# A minibinder at a tryptophan-bearing site on a bacterial SH2 domain-containing protein

A tryptophan on a β-strand is the landmark of this site, on an SH2 domain-containing protein from Alphaproteobacteria. The binder is a 79-residue helical miniprotein. All structures here are models, and every binding effect is predicted from them rather than measured.

Target: MCTVDSALQDDCISLVQRRDAEGAYLIRIGTLQTVVTISLRRTWGSRTAFRQSHAIKTPRQPCPNWSCAPEAETPGDALRKAIIGLTMHYRKAVGEGHSPAEEWLVPGN

Starting binder: GELRRAKEELFRAWVREHGEMNRPAKYFWAMAAKTKDKKLARIYLREARKHARAARRLFEEFLKTPEGKEKLREILASQ

The two are predicted to dock like this:
Amino acid sequence: MCTVDSALQDDCISLVQRRDAEGAYLIRIGTLQTVVTISLRRTWGSRTAFRQSHAIKTPRQPCPNWSCAPEAETPGDALRKAIIGLTMHYRKAVGEGHSPAEEWLVPGN
Amino acid sequence: GELRRAKEELFRAWVREHGEMNRPAKYFWAMAAKTKDKKLARIYLREARKHARAARRLFEEFLKTPEGKEKLREILASQ
């Protein structure tokens, strides 16, 4: 089980603002300046859904990483899932020699 | 008949509860409609179908829960 506190300890993100009462978490990824907002809400079946203001599309990806299953059992698990979906692709692209670019972050519709 | 229609009504409500901004199937269908590159359009359509199927699988899991069964029964009772 992952808590909100532990989900936010990913060394690839910087916490800009934490709004626990609203279920909103404003972060930056790596060296990118764009603020990504992750919003959590309780949904049917005692699940927590998440929304992301941006998805990531690096040169390694044909498409942005919008999640097929934007939910998890708890708020901490949902937040971790959203963050990992972003940081995994960021780390892979940087690790393969691509320079981070703000254009990697694709805003939602 | 009635059961199938009730399930579809519930599915639409369930989709609304699971983040309208994260409806990737609609995103990829729109991208496919915009692109002139037929190879890229096929990639977008594949992604759209993948996301649509994933939403259905999650909904079927919800229907197995007591809450899912209760909500379906409520719709059937409201006929």

Binder helices 1, 3 and 4 surround that tryptophan, target W44, while helices 2 and 3 meet a target loop containing C63, P64, W66 and C68. Each variant is compared with the reference, the best design so far.

## Helix 2 and the W66 loop

The first mutation is N to K at position 22, where the asparagine has no steady target contact. With it introduced, predicted affinity holds steady. The lysine finds no partner either. Binder E20 gains a salt bridge to target R41, while binder Y27 and F28 lose target P64, so gains and losses may cancel.

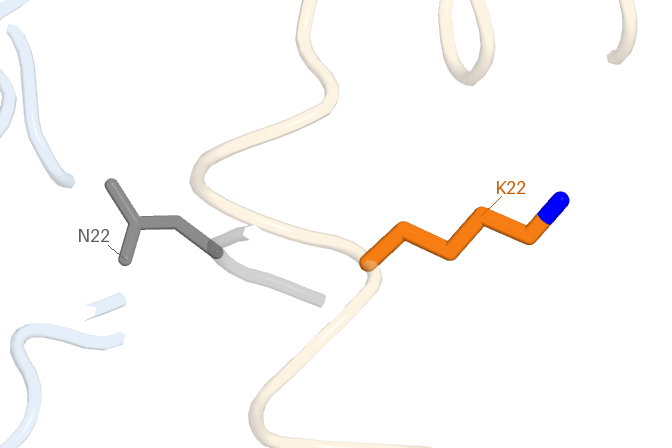
N to K at position 22, with no target residue near enough to draw; close-ups show the old side chain in gray, the new in orange and target residues in blue. Throughout, dashed lines are the polar contacts of just the one model drawn; some don't hold up in repeat predictions, and the text doesn't count them.

F to H at position 28 replaces a ring lying against target C63, P64 and W66. The prediction flags an affinity loss. Histidine keeps only C63, probably because a smaller, more polar ring covers this nonpolar patch poorly.

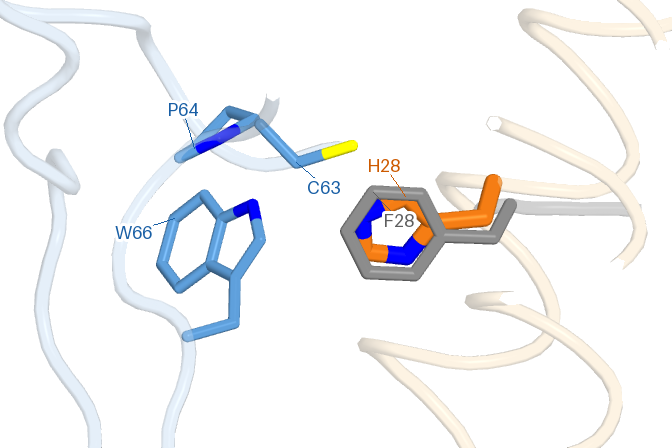
F to H at position 28, with target C63, P64 and W66.

P to K at position 24 changes a proline resting on target W66. The predicted interaction suffers. Lysine still reaches W66, but the binder shifts, losing the hydrogen bond from its H18 to target T43 and bringing its R16 near the like-charged target R41 and R51. The compact proline may help seat the helix.

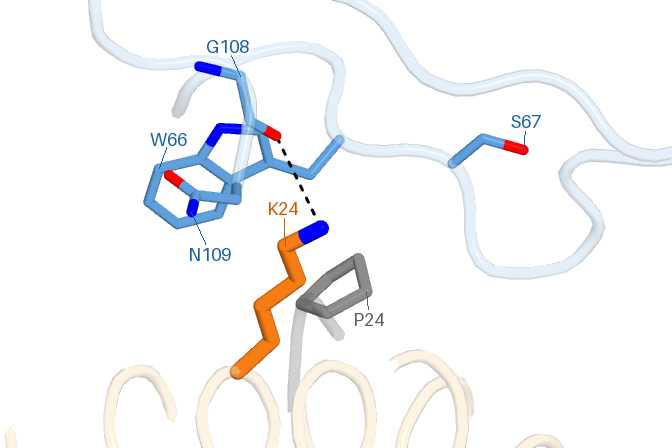
P to K at position 24, with target W66, S67, G108 and N109.

## Around W44 and P70

K to I at position 71 alters a helix 4 lysine that lies against target W44. Predicted binding strength shrinks sharply. The model cannot place this variant with confidence; perhaps a short, branched side chain cannot follow the indole ring as lysine's long stem does.

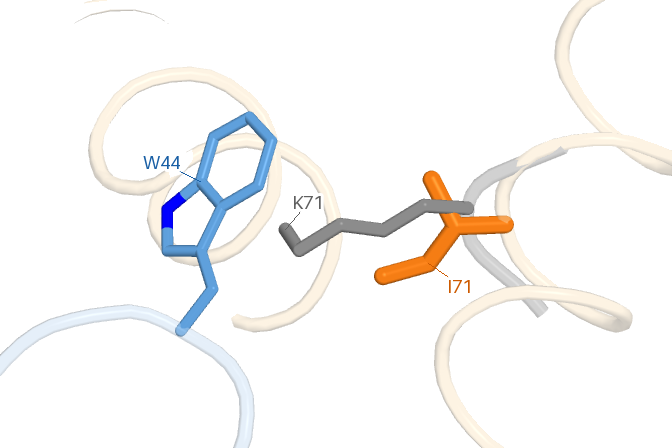
K to I at position 71, laid onto the earlier pose, with target W44.

M to L at position 21 changes a loop residue with no consistent target contact. The predicted effect on binding is neutral. Leucine reaches target P70, but binder H18 loses its hydrogen bond to target T43, possibly an even trade.

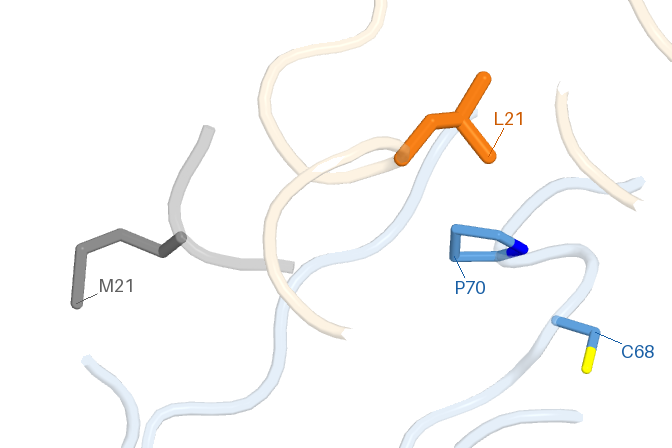
M to L at position 21, with target C68 and P70.

E to G at position 17 removes a helix 1 side chain that leans on target W44. When it enters the reference, predicted binding declines steeply. No reliable pose emerges. Glycine offers nothing to pack with and tends to destabilize helices, and either could matter.

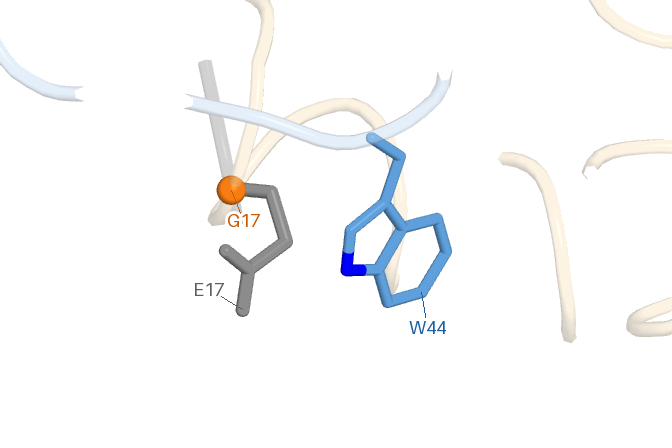
E to G at position 17, laid onto the earlier pose, with target W44.

## The start of helix 2 and the face along C63 to P70

N to Y at position 22 returns to the asparagine that has no partner on the target. With tyrosine there, computed affinity stays about level. The ring makes no lasting contact, and new packing of binder H18 on target W44 brings no clear benefit.

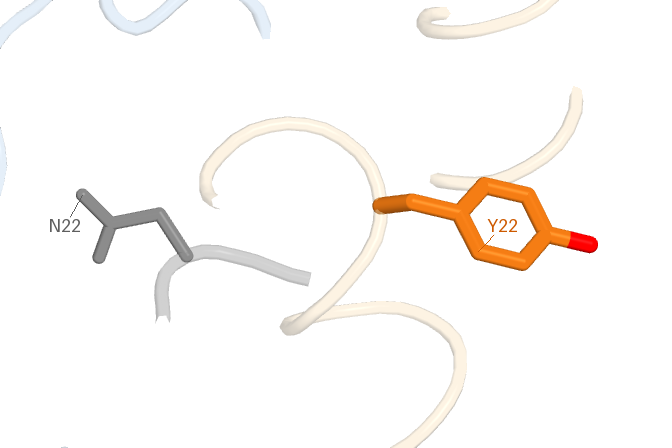
N to Y at position 22, with no target residue near enough to draw.

A to Y at position 54 enlarges a helix 3 residue that sits against target C68. The prediction flags a large affinity loss. The binder's placement becomes uncertain, suggesting that a space suited to a methyl group cannot take an aromatic ring.

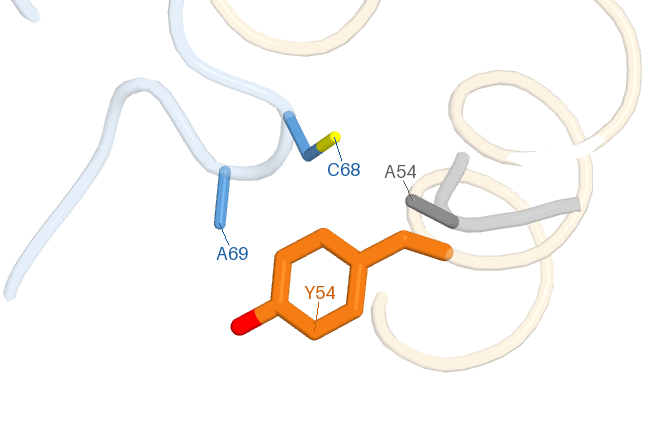
A to Y at position 54, laid onto the earlier pose, with target C68 and A69.

M to H at position 21 again replaces the loop methionine, which lacks a steady contact. The modelled interaction suffers badly. Histidine touches target P70 and binder E20 pairs with target R41, but binder L10, E17 and K71 come off target W44. Leucine reached P70 without a predicted penalty, so the polar ring may be the poorer fit here.

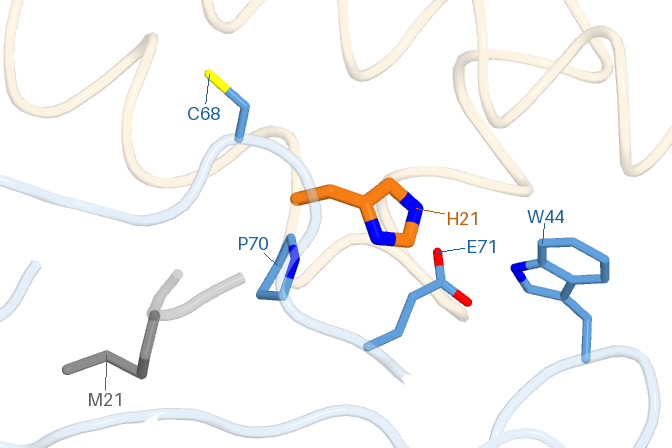
M to H at position 21, with target W44, C68, P70 and E71.

I to V at position 43 trims a residue that only grazes target C63. Predicted binding strength persists. Valine makes the same glancing contact, so the missing carbon probably contributes little.

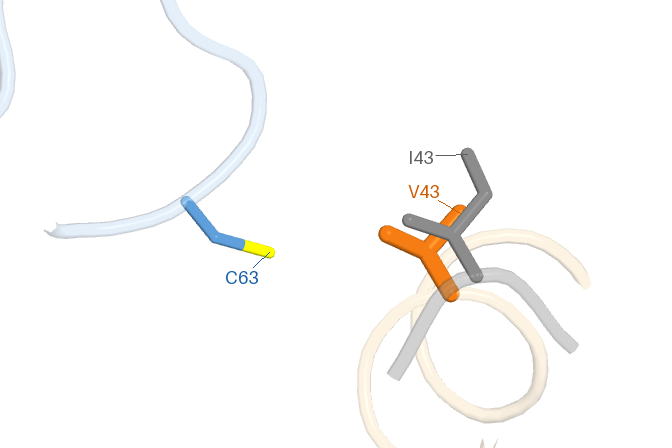
I to V at position 43, with target C63.

N to M at position 22 puts a flexible, nonpolar chain in place of the unpartnered asparagine. The predicted effect is favorable, and this variant becomes the reference. Methionine has no steady target contact itself. Binder H18 gains target W44 and binder E20 pairs with target R41, while binder L10, E17 and K71 lose W44.

These contacts do not explain the result: similar gains accompany lysine at this position, and the same losses accompany histidine at 21. An indirect effect on the binder's shape is possible.

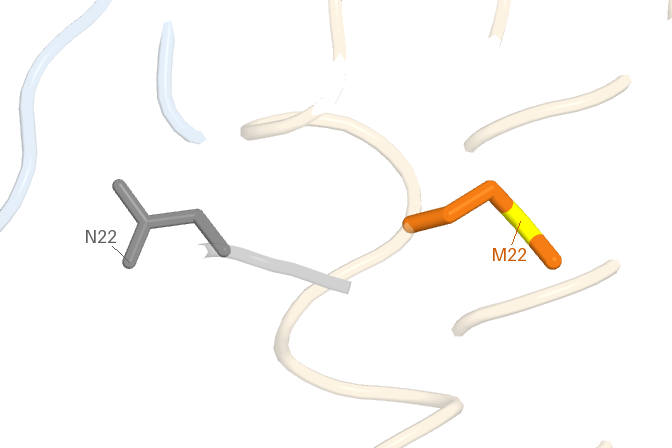
N to M at position 22, with no target residue near enough to draw.

## Between R41 and E71

L to D at position 58 replaces a leucine that now touches target W44, A69 and E71. When it enters the reference, predicted binding declines severely. The model settles on no trustworthy pose. Aspartate likely both sacrifices nonpolar packing and puts negative charge beside target E71.

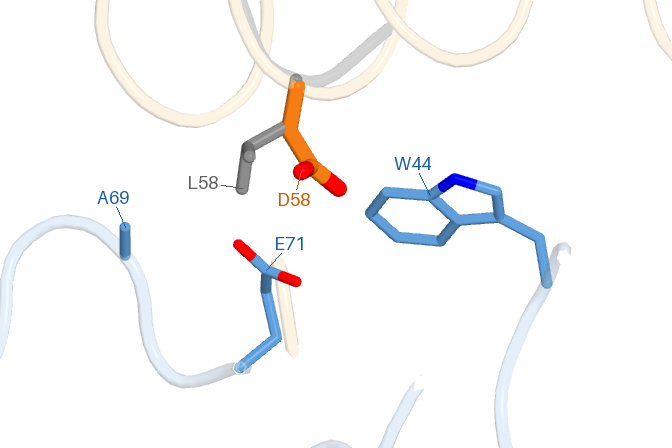
L to D at position 58, laid onto the earlier pose, with target W44, A69 and E71.

L to R at position 58 gives the opposite charge to the same site beside target W44, A69 and E71. With it introduced, predicted affinity rises, and the mutation is carried forward. Arginine packs on A69, though it also approaches the positive target R47. Binder A13 and E17 regain W44, and E17 forms a salt bridge with target R41.

Taken with the aspartate result, this suggests that a long, positive side chain suits the neighborhood of target E71, although this model shows no salt bridge between them.

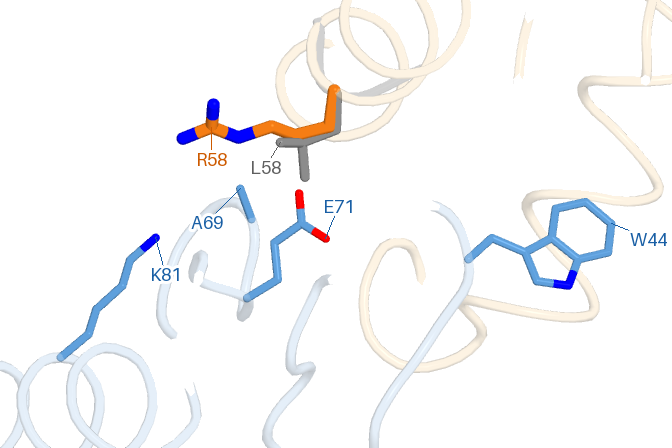
L to R at position 58, with target W44, A69, E71 and K81.

H to S at position 18 shrinks a residue resting on target T43. The prediction flags an affinity gain, and the serine joins M22 and R58 in the reference. Its backbone hydrogen-bonds to target R41. Binder M21 meets target P70 and binder R23 hydrogen-bonds to target N109, while binder E20 loses its salt bridge to R41. The smaller side chain may let this end of helix 1 settle closer.

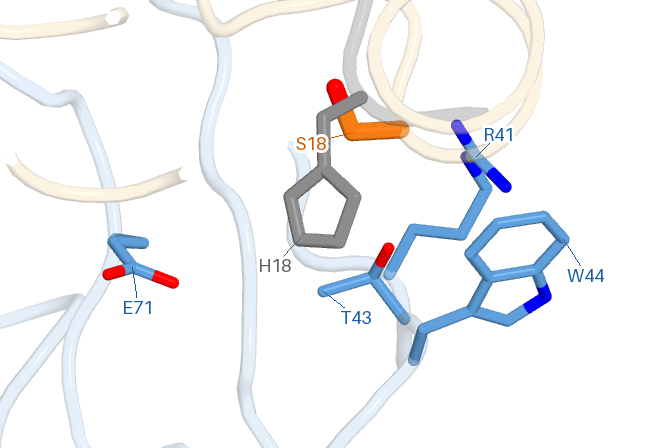
H to S at position 18, with target R41, T43, W44 and E71.

## Glutamates facing G45 and C63

E to F at position 67 replaces a glutamate that lies on target W44 and hydrogen-bonds to the backbone of target G45. The predicted interaction suffers heavily. Phenylalanine keeps the W44 contact but cannot make the hydrogen bond, and binder R23 loses target N109. The polar tip probably helps hold the binder in register.

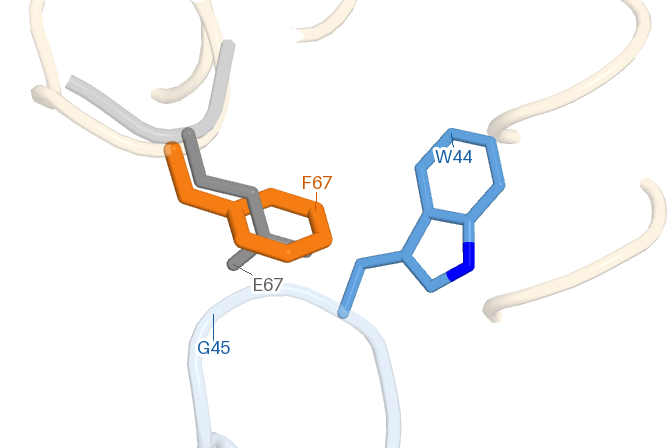
E to F at position 67, with target W44 and G45.

E to A at position 47 shortens a side chain that rests on target C63. Predicted binding strength shrinks. Alanine scarcely reaches the cysteine, so lost packing is a likely cause.

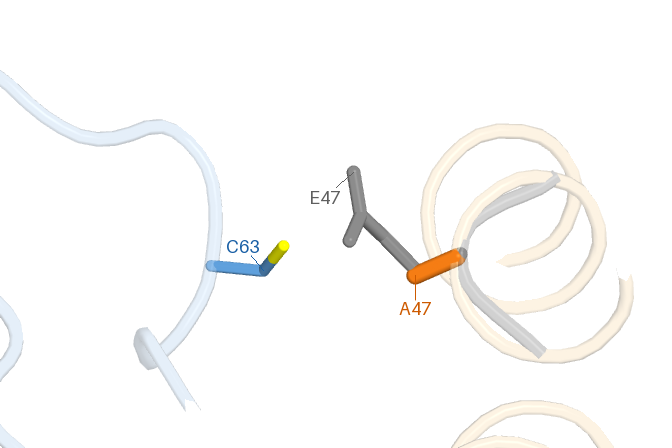
E to A at position 47, with target C63.

E to L at position 47 puts a branched, nonpolar residue in place of that same glutamate against target C63. The predicted effect is strongly detrimental. Leucine holds no steady contact, binder H51 loses target W66, and binder R23 no longer packs on target N109. Neither replacement keeps the full C63 contact, suggesting that glutamate's shape or polarity matters more than hydrophobicity.

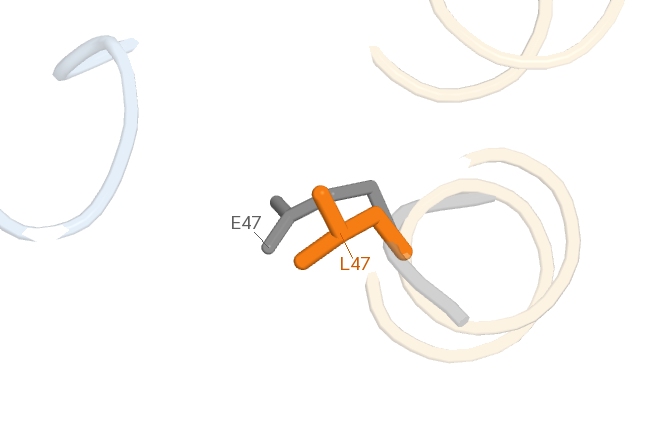
E to L at position 47, with no target residue near enough to draw.

## What the site asks of a binder

The best design carries N to M at position 22, L to R at position 58 and H to S at position 18. It is predicted to bind far better than the start, with a confidently modelled interface in which binder R58 now forms a salt bridge with target E71.

Final binder: GELRRAKEELFRAWVRESGEMMRPAKYFWAMAAKTKDKKLARIYLREARKHARAARRRFEEFLKTPEGKEKLREILASQ

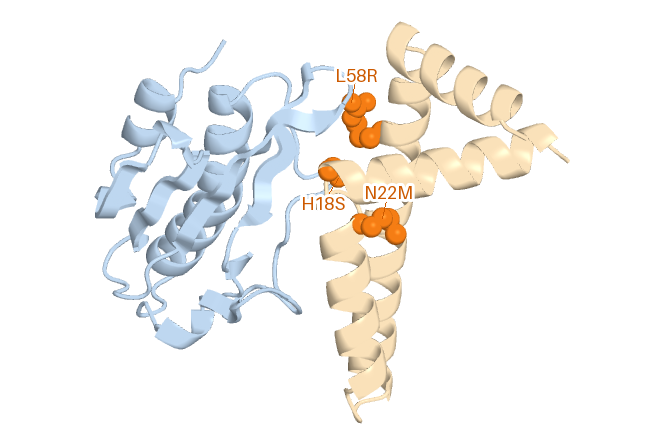
The final complex, with the target in pale blue, the binder in pale orange and side chains that differ from the start as orange spheres.

The predictions favor enclosing target W44 with binder L10, A13, W14 and F62 and the long stems of E17, E67 and K71. The glutamates also provide polar anchors, E17 to target R41 and E67 to the backbone of target G45. Against the target loop from C63 to C68, the favored binder residues are a compact proline at 24, phenylalanine at 28, glutamate at 47 and a small alanine at 54, with Y27 and H51 also covering target W66.

Elsewhere on the binder, the predictions prefer a small serine at 18, arginine at 58 near target E71, a nonpolar chain at 21 near target P70 and, for unclear reasons, methionine at 22. They argue against bulk at 54, negative charge at 58, glycine at 17, lysine at 24 and histidine at 21 or 28. They also disfavor the nonpolar replacements tried at 47, 67 and 71, even though those charged binder residues lie against nonpolar target surface.